The target is bacterial thioredoxin.

Target sequence: MRVIQSIDRKGTQMSEHIIHVTDATFEAEVLKAAEPVLLDFWAPWCGPCKMIAPILDQLAQEWAGKVKVVKMNVDENQVVPAQFGIRSIPTLVVLKDGKVLANRSGALAKPQLEAFVNASING

Starting minibinder sequence: DYMREEFRKLSKEELKELLKEMAEEYGYEDYEFFVEDDGDDDGDEAHEVLVEFAYSYYYFRYKYLQ

Modelled complex:
Amino acid sequence: MRVIQSIDRKGTQMSEHIIHVTDATFEAEVLKAAEPVLLDFWAPWCGPCKMIAPILDQLAQEWAGKVKVVKMNVDENQVVPAQFGIRSIPTLVVLKDGKVLANRSGALAKPQLEAFVNASING
Amino acid sequence: DYMREEFRKLSKEELKELLKEMAEEYGYEDYEFFVEDDGDDDGDEAHEVLVEFAYSYYYFRYKYLQ
């Protein structure tokens, strides 16, 4: 019951704050973003990517105007992931002013993901 | 997939060791943190999570790396 309500509010329709970027839009949406960016490299076949997807949806809404949450599908985009040297997914990258502040492979629970992003921005 | 079934044949400990070896090849520091966070031994669910991570590392390398 609570799971269904959470999914209806956040999981299936609350991606309005997640920006899906491509190789073509990456510079404008990520490198030239005014706020810090949390970038998620993912693919549909990746089980751990699916585990963190609802967490990212929640954070994108909570951080609206503060941290821009974006996703790049590596099956559909191959230039940027290669430039970033991506060797596994999910890989999370924190950027600000076009510079990489930190990156991390693997799935995190929400508190650890919050800590990762906050430490990257503030450190 | 056959690769998921092959990974399922490994124990939880064997999967953790395999994931450490894969992460070292990539040079990722934080991978060890993630593996250590899975300290709960609920059997099937924890094991399947490790299987899915091993599969994701394998398939990404198979499809996009040489």
């Amino acid at each position: 019951m609570r799971v269904i309500q959470s999914i209806d509010r956040k999981g299936t329709q609350m991606s309005e704050h997640i920006i899906h970027v491509t190789d073509a839009t990456f510079e404008a949406e990520v490198l030239k973003a005014a706020e810090p960016v949390l970038l998620d490299f993912w693919a549909p076949w990746c089980g751990p990517c699916k585990m963190i997807a609802p967490i990212l949806d929640q954070l994108a809404q909570e951080w609206a105007g503060k941290v821009k949450v974006v996703k790049m599908n590596v099956d559909e985009n191959q230039v940027v992931p290669a430039q970033f040297g991506i060797r596994s997914i999910p890989t999370l990258v924190v950027l600000k002013d076009g510079k990489v502040l930190a990156n991390r492979s693997g799935a995190l629970a929400k508190p650890q993901l919050e800590a990762f992003v906050n430490a990257s921005i503030n450190g | 997939d056959y690769m998921r079934e092959e990974f399922r044949k490994l124990s939880k400990e064997e999967l953790k060791e395999l994931l450490k070896e894969m992460a070292e090849e990539y040079g990722y520091e934080d991978y060890e943190f993630f593996v250590e966070d899975d300290g709960d031994d609920d059997g099937d669910e924890a094991h399947e999570v490790l299987v899915e991570f091993a599969y994701s590392y394998y398939y990404f390398r198979y499809k996009y790396l040489q």

All structures and changes in binding described here are computed, not measured.

## Design 1: R61N

R61, in binder helix 4, has no stable target contact. The R61N replacement is predicted to reduce affinity relative to the starting design. The variant cannot be placed reliably on the target, a result the contacts do not explain.

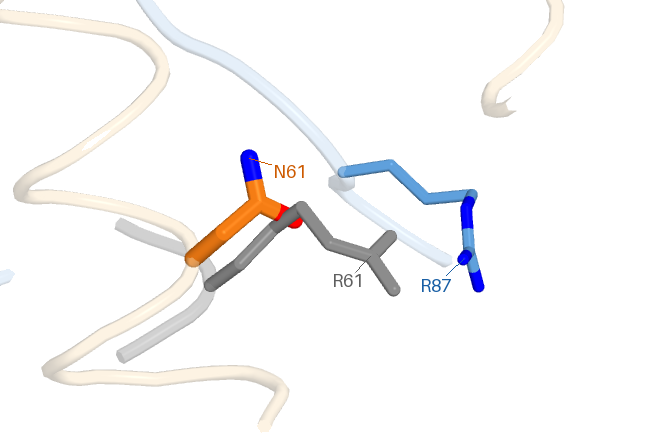
R61N beside target R87, with the old side chain gray, the new one orange and the target blue. These views use one predicted model apiece and draw its polar contacts as dashes; only those that persist from model to model count as bonds in the text.

## Design 2: Y64S

Binder Y64, in helix 4, packs against target V74 and hydrogen-bonds to its backbone and to target D75. For Y64S, the predicted outcome is a loss of affinity. No dependable binding mode emerges, probably because serine is too short to keep these contacts.

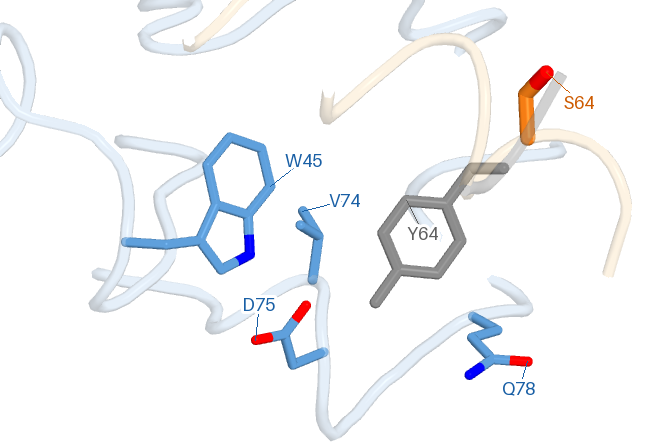
Y64S overlaid on the earlier pose, with target W45, V74 and D75.

## Design 3: F60I

Binder F60, in helix 4, nestles among target W45, I86, R87, S88 and I89. With F60I, predicted binding goes down. The binder's placement becomes uncertain; the smaller, branched isoleucine likely fits this site less well than a flat ring.

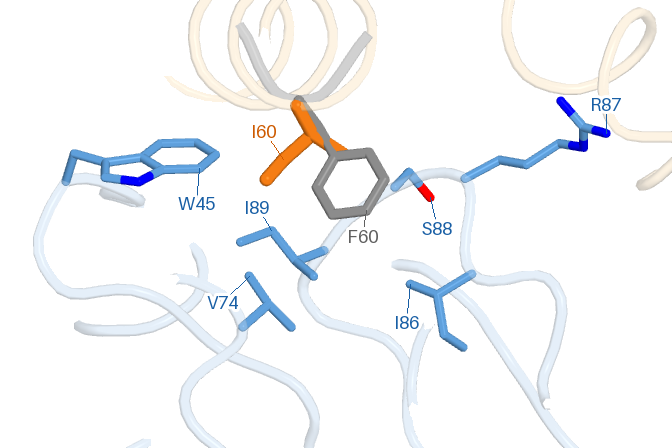
F60I overlaid on the earlier pose, with target W45 and I86 through I89.

## Design 4: E6F+Y26H+F60Y

Binder E6 (helix 1) has no lasting contact, Y26 (helix 2) lies against target R87, and binder F60 sits between target W45 and the 86–89 loop. The replacements are predicted to reduce affinity. No reliable complex results. The added hydroxyl at position 60 may be costly to bury, but its effect is not isolated.

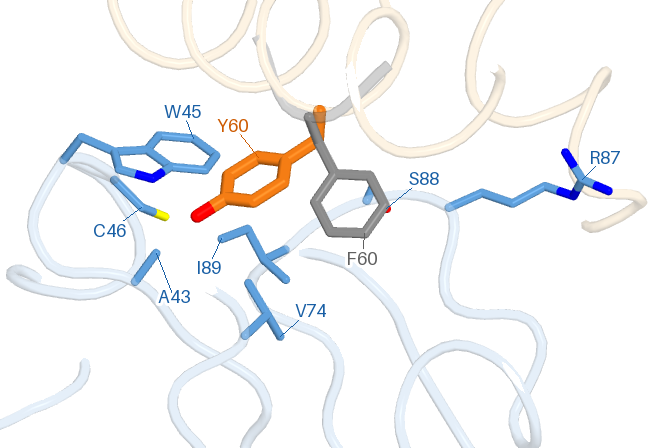
F60Y overlaid on the earlier pose, with target W45, V74 and I89.

## Design 5: E52L+F53K+Y59L

In binder helix 4, E52 touches target P48, F53 covers target P48, G106 and A107, and Y59 meets target W45. The predicted outcome is a loss of affinity. The binding mode is unresolved. Removing two aromatic rings from largely nonpolar contacts is a plausible cause, although the three effects cannot be separated.

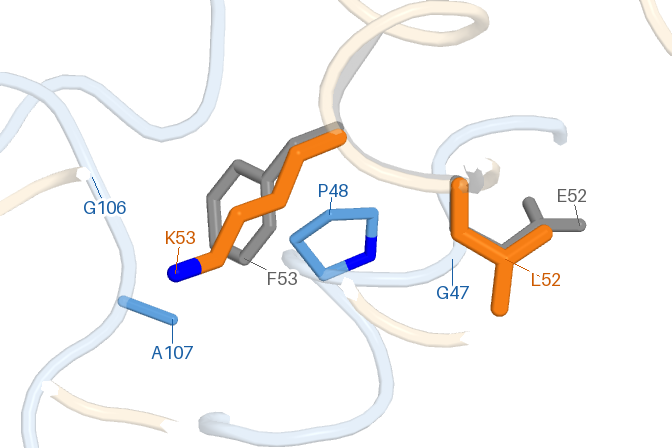
E52L+F53K overlaid on the earlier pose, with target P48, G106 and A107.

## Design 6: Y28G

Binder Y28, in the loop between helices 2 and 3, grazes target R87, S88 and S105. With Y28G, predicted binding goes up sharply, making this the best design so far. The binder shifts, leaving G28 in light contact with target S105 and G106. Binder Y26 gains a backbone hydrogen bond with target S88, and binder F34 and F53 reach target M51. Glycine's small size or backbone freedom probably lets the neighboring helices settle better.

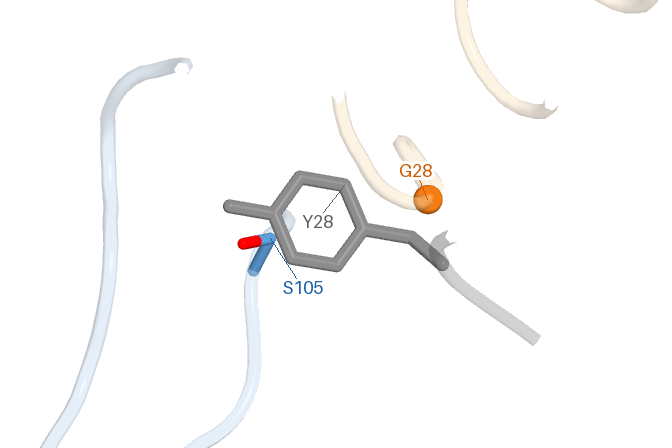
Y28G beside target S105, with the old binder overlaid on the new pose.

## Design 7: V35E+D37Q+A54V

Binder V35 and D37 (helix 3) and A54 (helix 4) have no persistent target contacts. Added to Y28G, the replacements are predicted to enhance affinity, and all three are carried forward.

The new residues also lack stable contacts, but binder E29 gains packing and a salt bridge with target R104, plus a backbone-to-backbone hydrogen bond with target S105. Binder Y26, D30 and F33 lose their respective hydrogen bond, salt bridge and packing with target S88, R104 and Q112. The benefit appears indirect and cannot be assigned to one replacement.

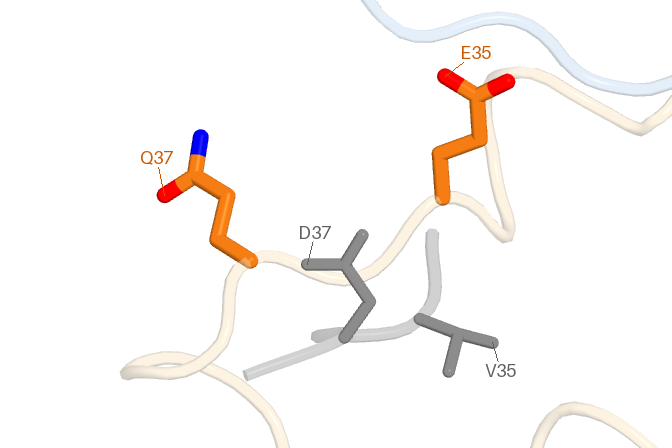
V35E+D37Q, with the old binder overlaid on the new pose.

## Design 8: Y26N

Binder Y26 rests against target R87. For Y26N, the predicted outcome is a large loss of affinity relative to design 7. Asparagine only brushes target R87 and S88, and binder E29 loses its bond to target S105, although binder S56 gains contact with target C46. A short amide probably cannot replace the broad face a ring offers arginine.

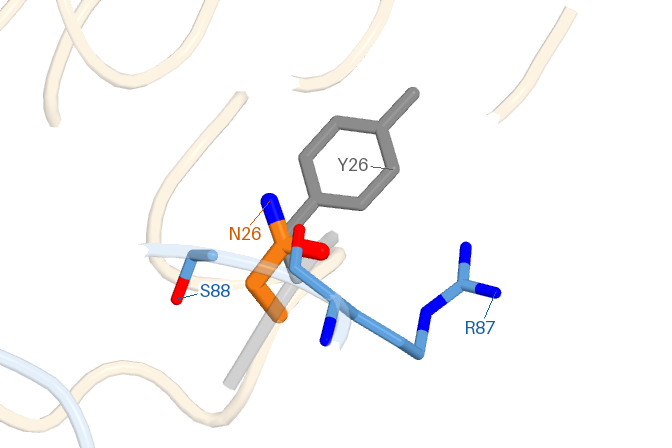
Y26N beside target R87 and S88.

## Design 9: F33A+E52Q+Y64L

Binder F33 (helix 3) packs against target M51, A107 and L108. Binder E52 skims target G47, P48 and M51, while binder Y64 bonds to target V74 and D75. With these replacements, predicted binding drops steeply. No convincing pose remains. Losing the F33 ring and the Y64 hydrogen bonds may both contribute.

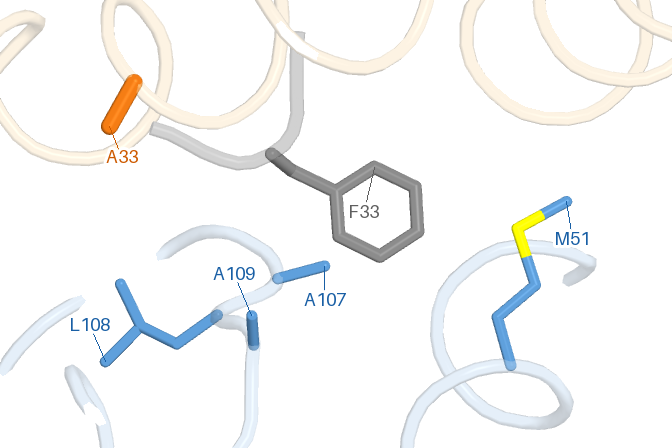
F33A overlaid on the earlier pose, with target M51, A107 and L108.

## Design 10: Y64I

Binder Y64 engages target V74 and D75. The Y64I replacement is predicted to reduce affinity. Isoleucine contacts target W45 instead, and binder K63 loses its salt bridge to target D75. Binder Y26 and F60 gain contacts with target S88 and V74, respectively, but these apparently cannot offset losing tyrosine's hydrogen bonds.

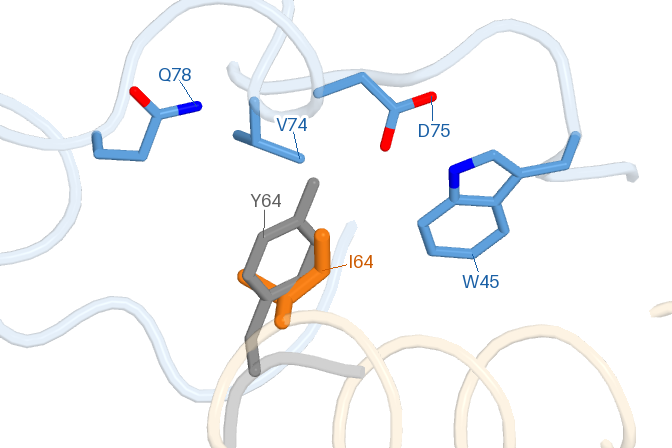
Y64I beside target W45, V74 and D75.

## Design 11: S56F

Binder S56, in helix 4, sits against target P48. For S56F, the predicted outcome is a large loss of affinity. The binder has no well-defined placement, which suggests that this spot is too tight for a phenyl ring.

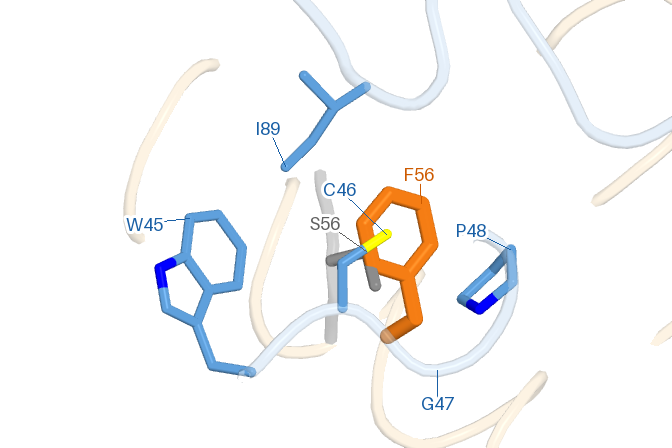
S56F beside target W45, C46, P48 and I89.

## Design 12: D38F

Binder D38, in helix 3, makes no consistent target contact. With D38F, predicted binding goes up, and this succeeds design 7 as the best design so far. F38 packs against target M51, and binder S56 gains contact with target C46. The ring likely extends the hydrophobic cover over the methionine.

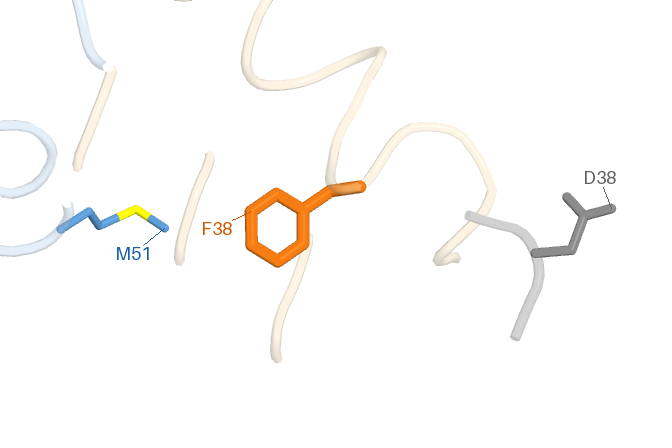
D38F beside target M51, with the old binder overlaid on the new pose.

## Design 13: Y26D+E52S+Y55F

Binder Y26 leans on target R87; in helix 4, E52 grazes target W45, G47 and P48, and Y55 grazes target W45. The replacements are predicted to reduce affinity greatly.

Binder D26 hydrogen-bonds to target S88 and touches target S105, while binder S52 and F55 remain marginal. Binder R4, E25 and E29 lose hydrogen bonds to target W45, R87 and S105, respectively. Loss of the Y26 ring is a likely contributor, given Y26N, but is not isolated here.

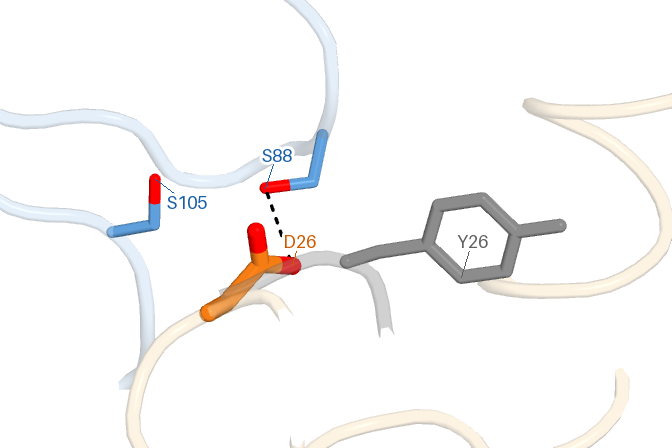
Y26D beside target S88 and S105, with the old binder overlaid on the new pose.

## Design 14: G28Q

Binder G28 lightly contacts target S88, S105 and G106. For G28Q, the predicted outcome is a large loss of affinity. Glutamine finds no stable partner, binder E25 loses its backbone hydrogen bond with target R87, and binder Y57 leaves target S88. Both glutamine and tyrosine trail glycine, suggesting that this loop sits best without a side chain here.

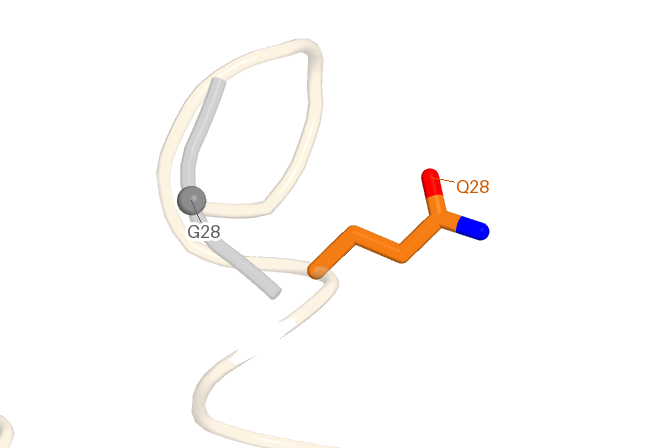
G28Q, with the old binder overlaid on the new pose.

## Design 15: F38R+S56D+F60Q

Binder F38 covers target M51, S56 meets target C46 and P48, and F60 lies between target W45 and the 86–89 loop. With these replacements, predicted binding falls sharply. No trustworthy pose is found. Charged or polar groups probably suit these mostly nonpolar sites poorly, though each one's share is unknown.

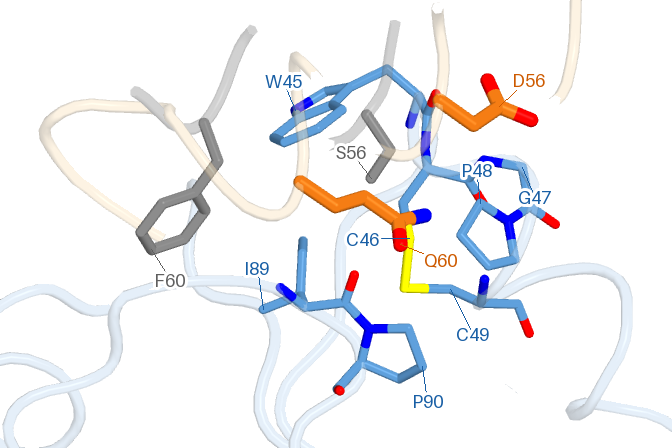
S56D+F60Q overlaid on the earlier pose, with target W45, C46, P48 and I89.

## Design 16: L65D

Binder L65, just past helix 4, packs against target R87. The L65D replacement is predicted to reduce affinity. Despite its opposite charge, aspartate hardly contacts the arginine, suggesting that nonpolar packing matters more here.

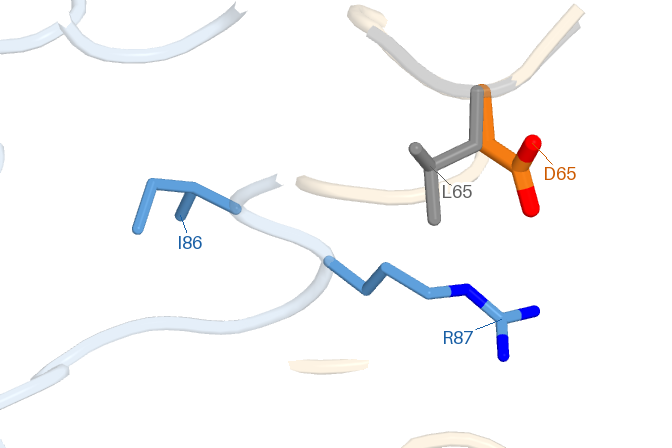
L65D beside target I86 and R87.

## Best design overall

Design 12 ranks highest. It carries Y28G+V35E+D37Q+D38F+A54V, has a confidently modelled interface, and is predicted to bind far better than the starting design.

Final sequence: DYMREEFRKLSKEELKELLKEMAEEYGGEDYEFFEEQFGDDDGDEAHEVLVEFVYSYYYFRYKYLQ

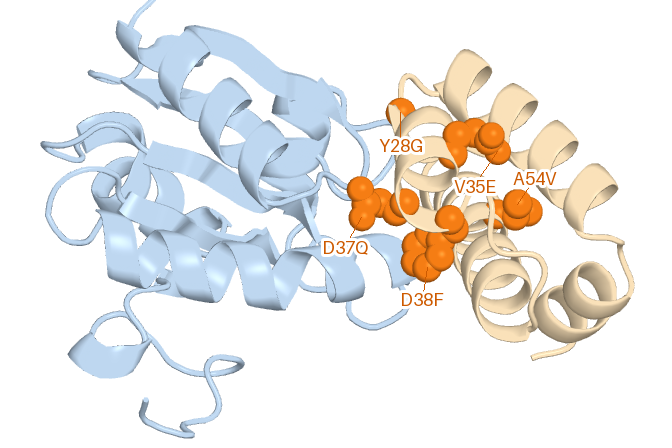
The final complex, with the target pale blue, the binder pale orange and side chains that differ from the start as orange spheres.

## What the predictions favor

The predictions favor aromatic side chains on much of the binding face. Binder Y59 and F60 meet target W45, with F60 also contacting the target's 86–89 loop, and binder F33, F38 and F53 surround target M51. Tyrosine is preferred at binder position 26, against target R87, and at 64, where it hydrogen-bonds to target V74 and D75. Single replacements support binder Y26, F38, F60 and Y64; the other rings change only in combinations.

Small residues are favored at binder positions 28 (glycine) and 56 (serine), and leucine over aspartate at 65. Binder E29 and K63 supply modelled salt bridges to target R104 and D75, although neither is varied. The predictions argue against bulk at binder positions 28 and 56, loss of the interface rings, charged groups at nonpolar contacts and, for reasons the contacts leave unclear, asparagine at 61.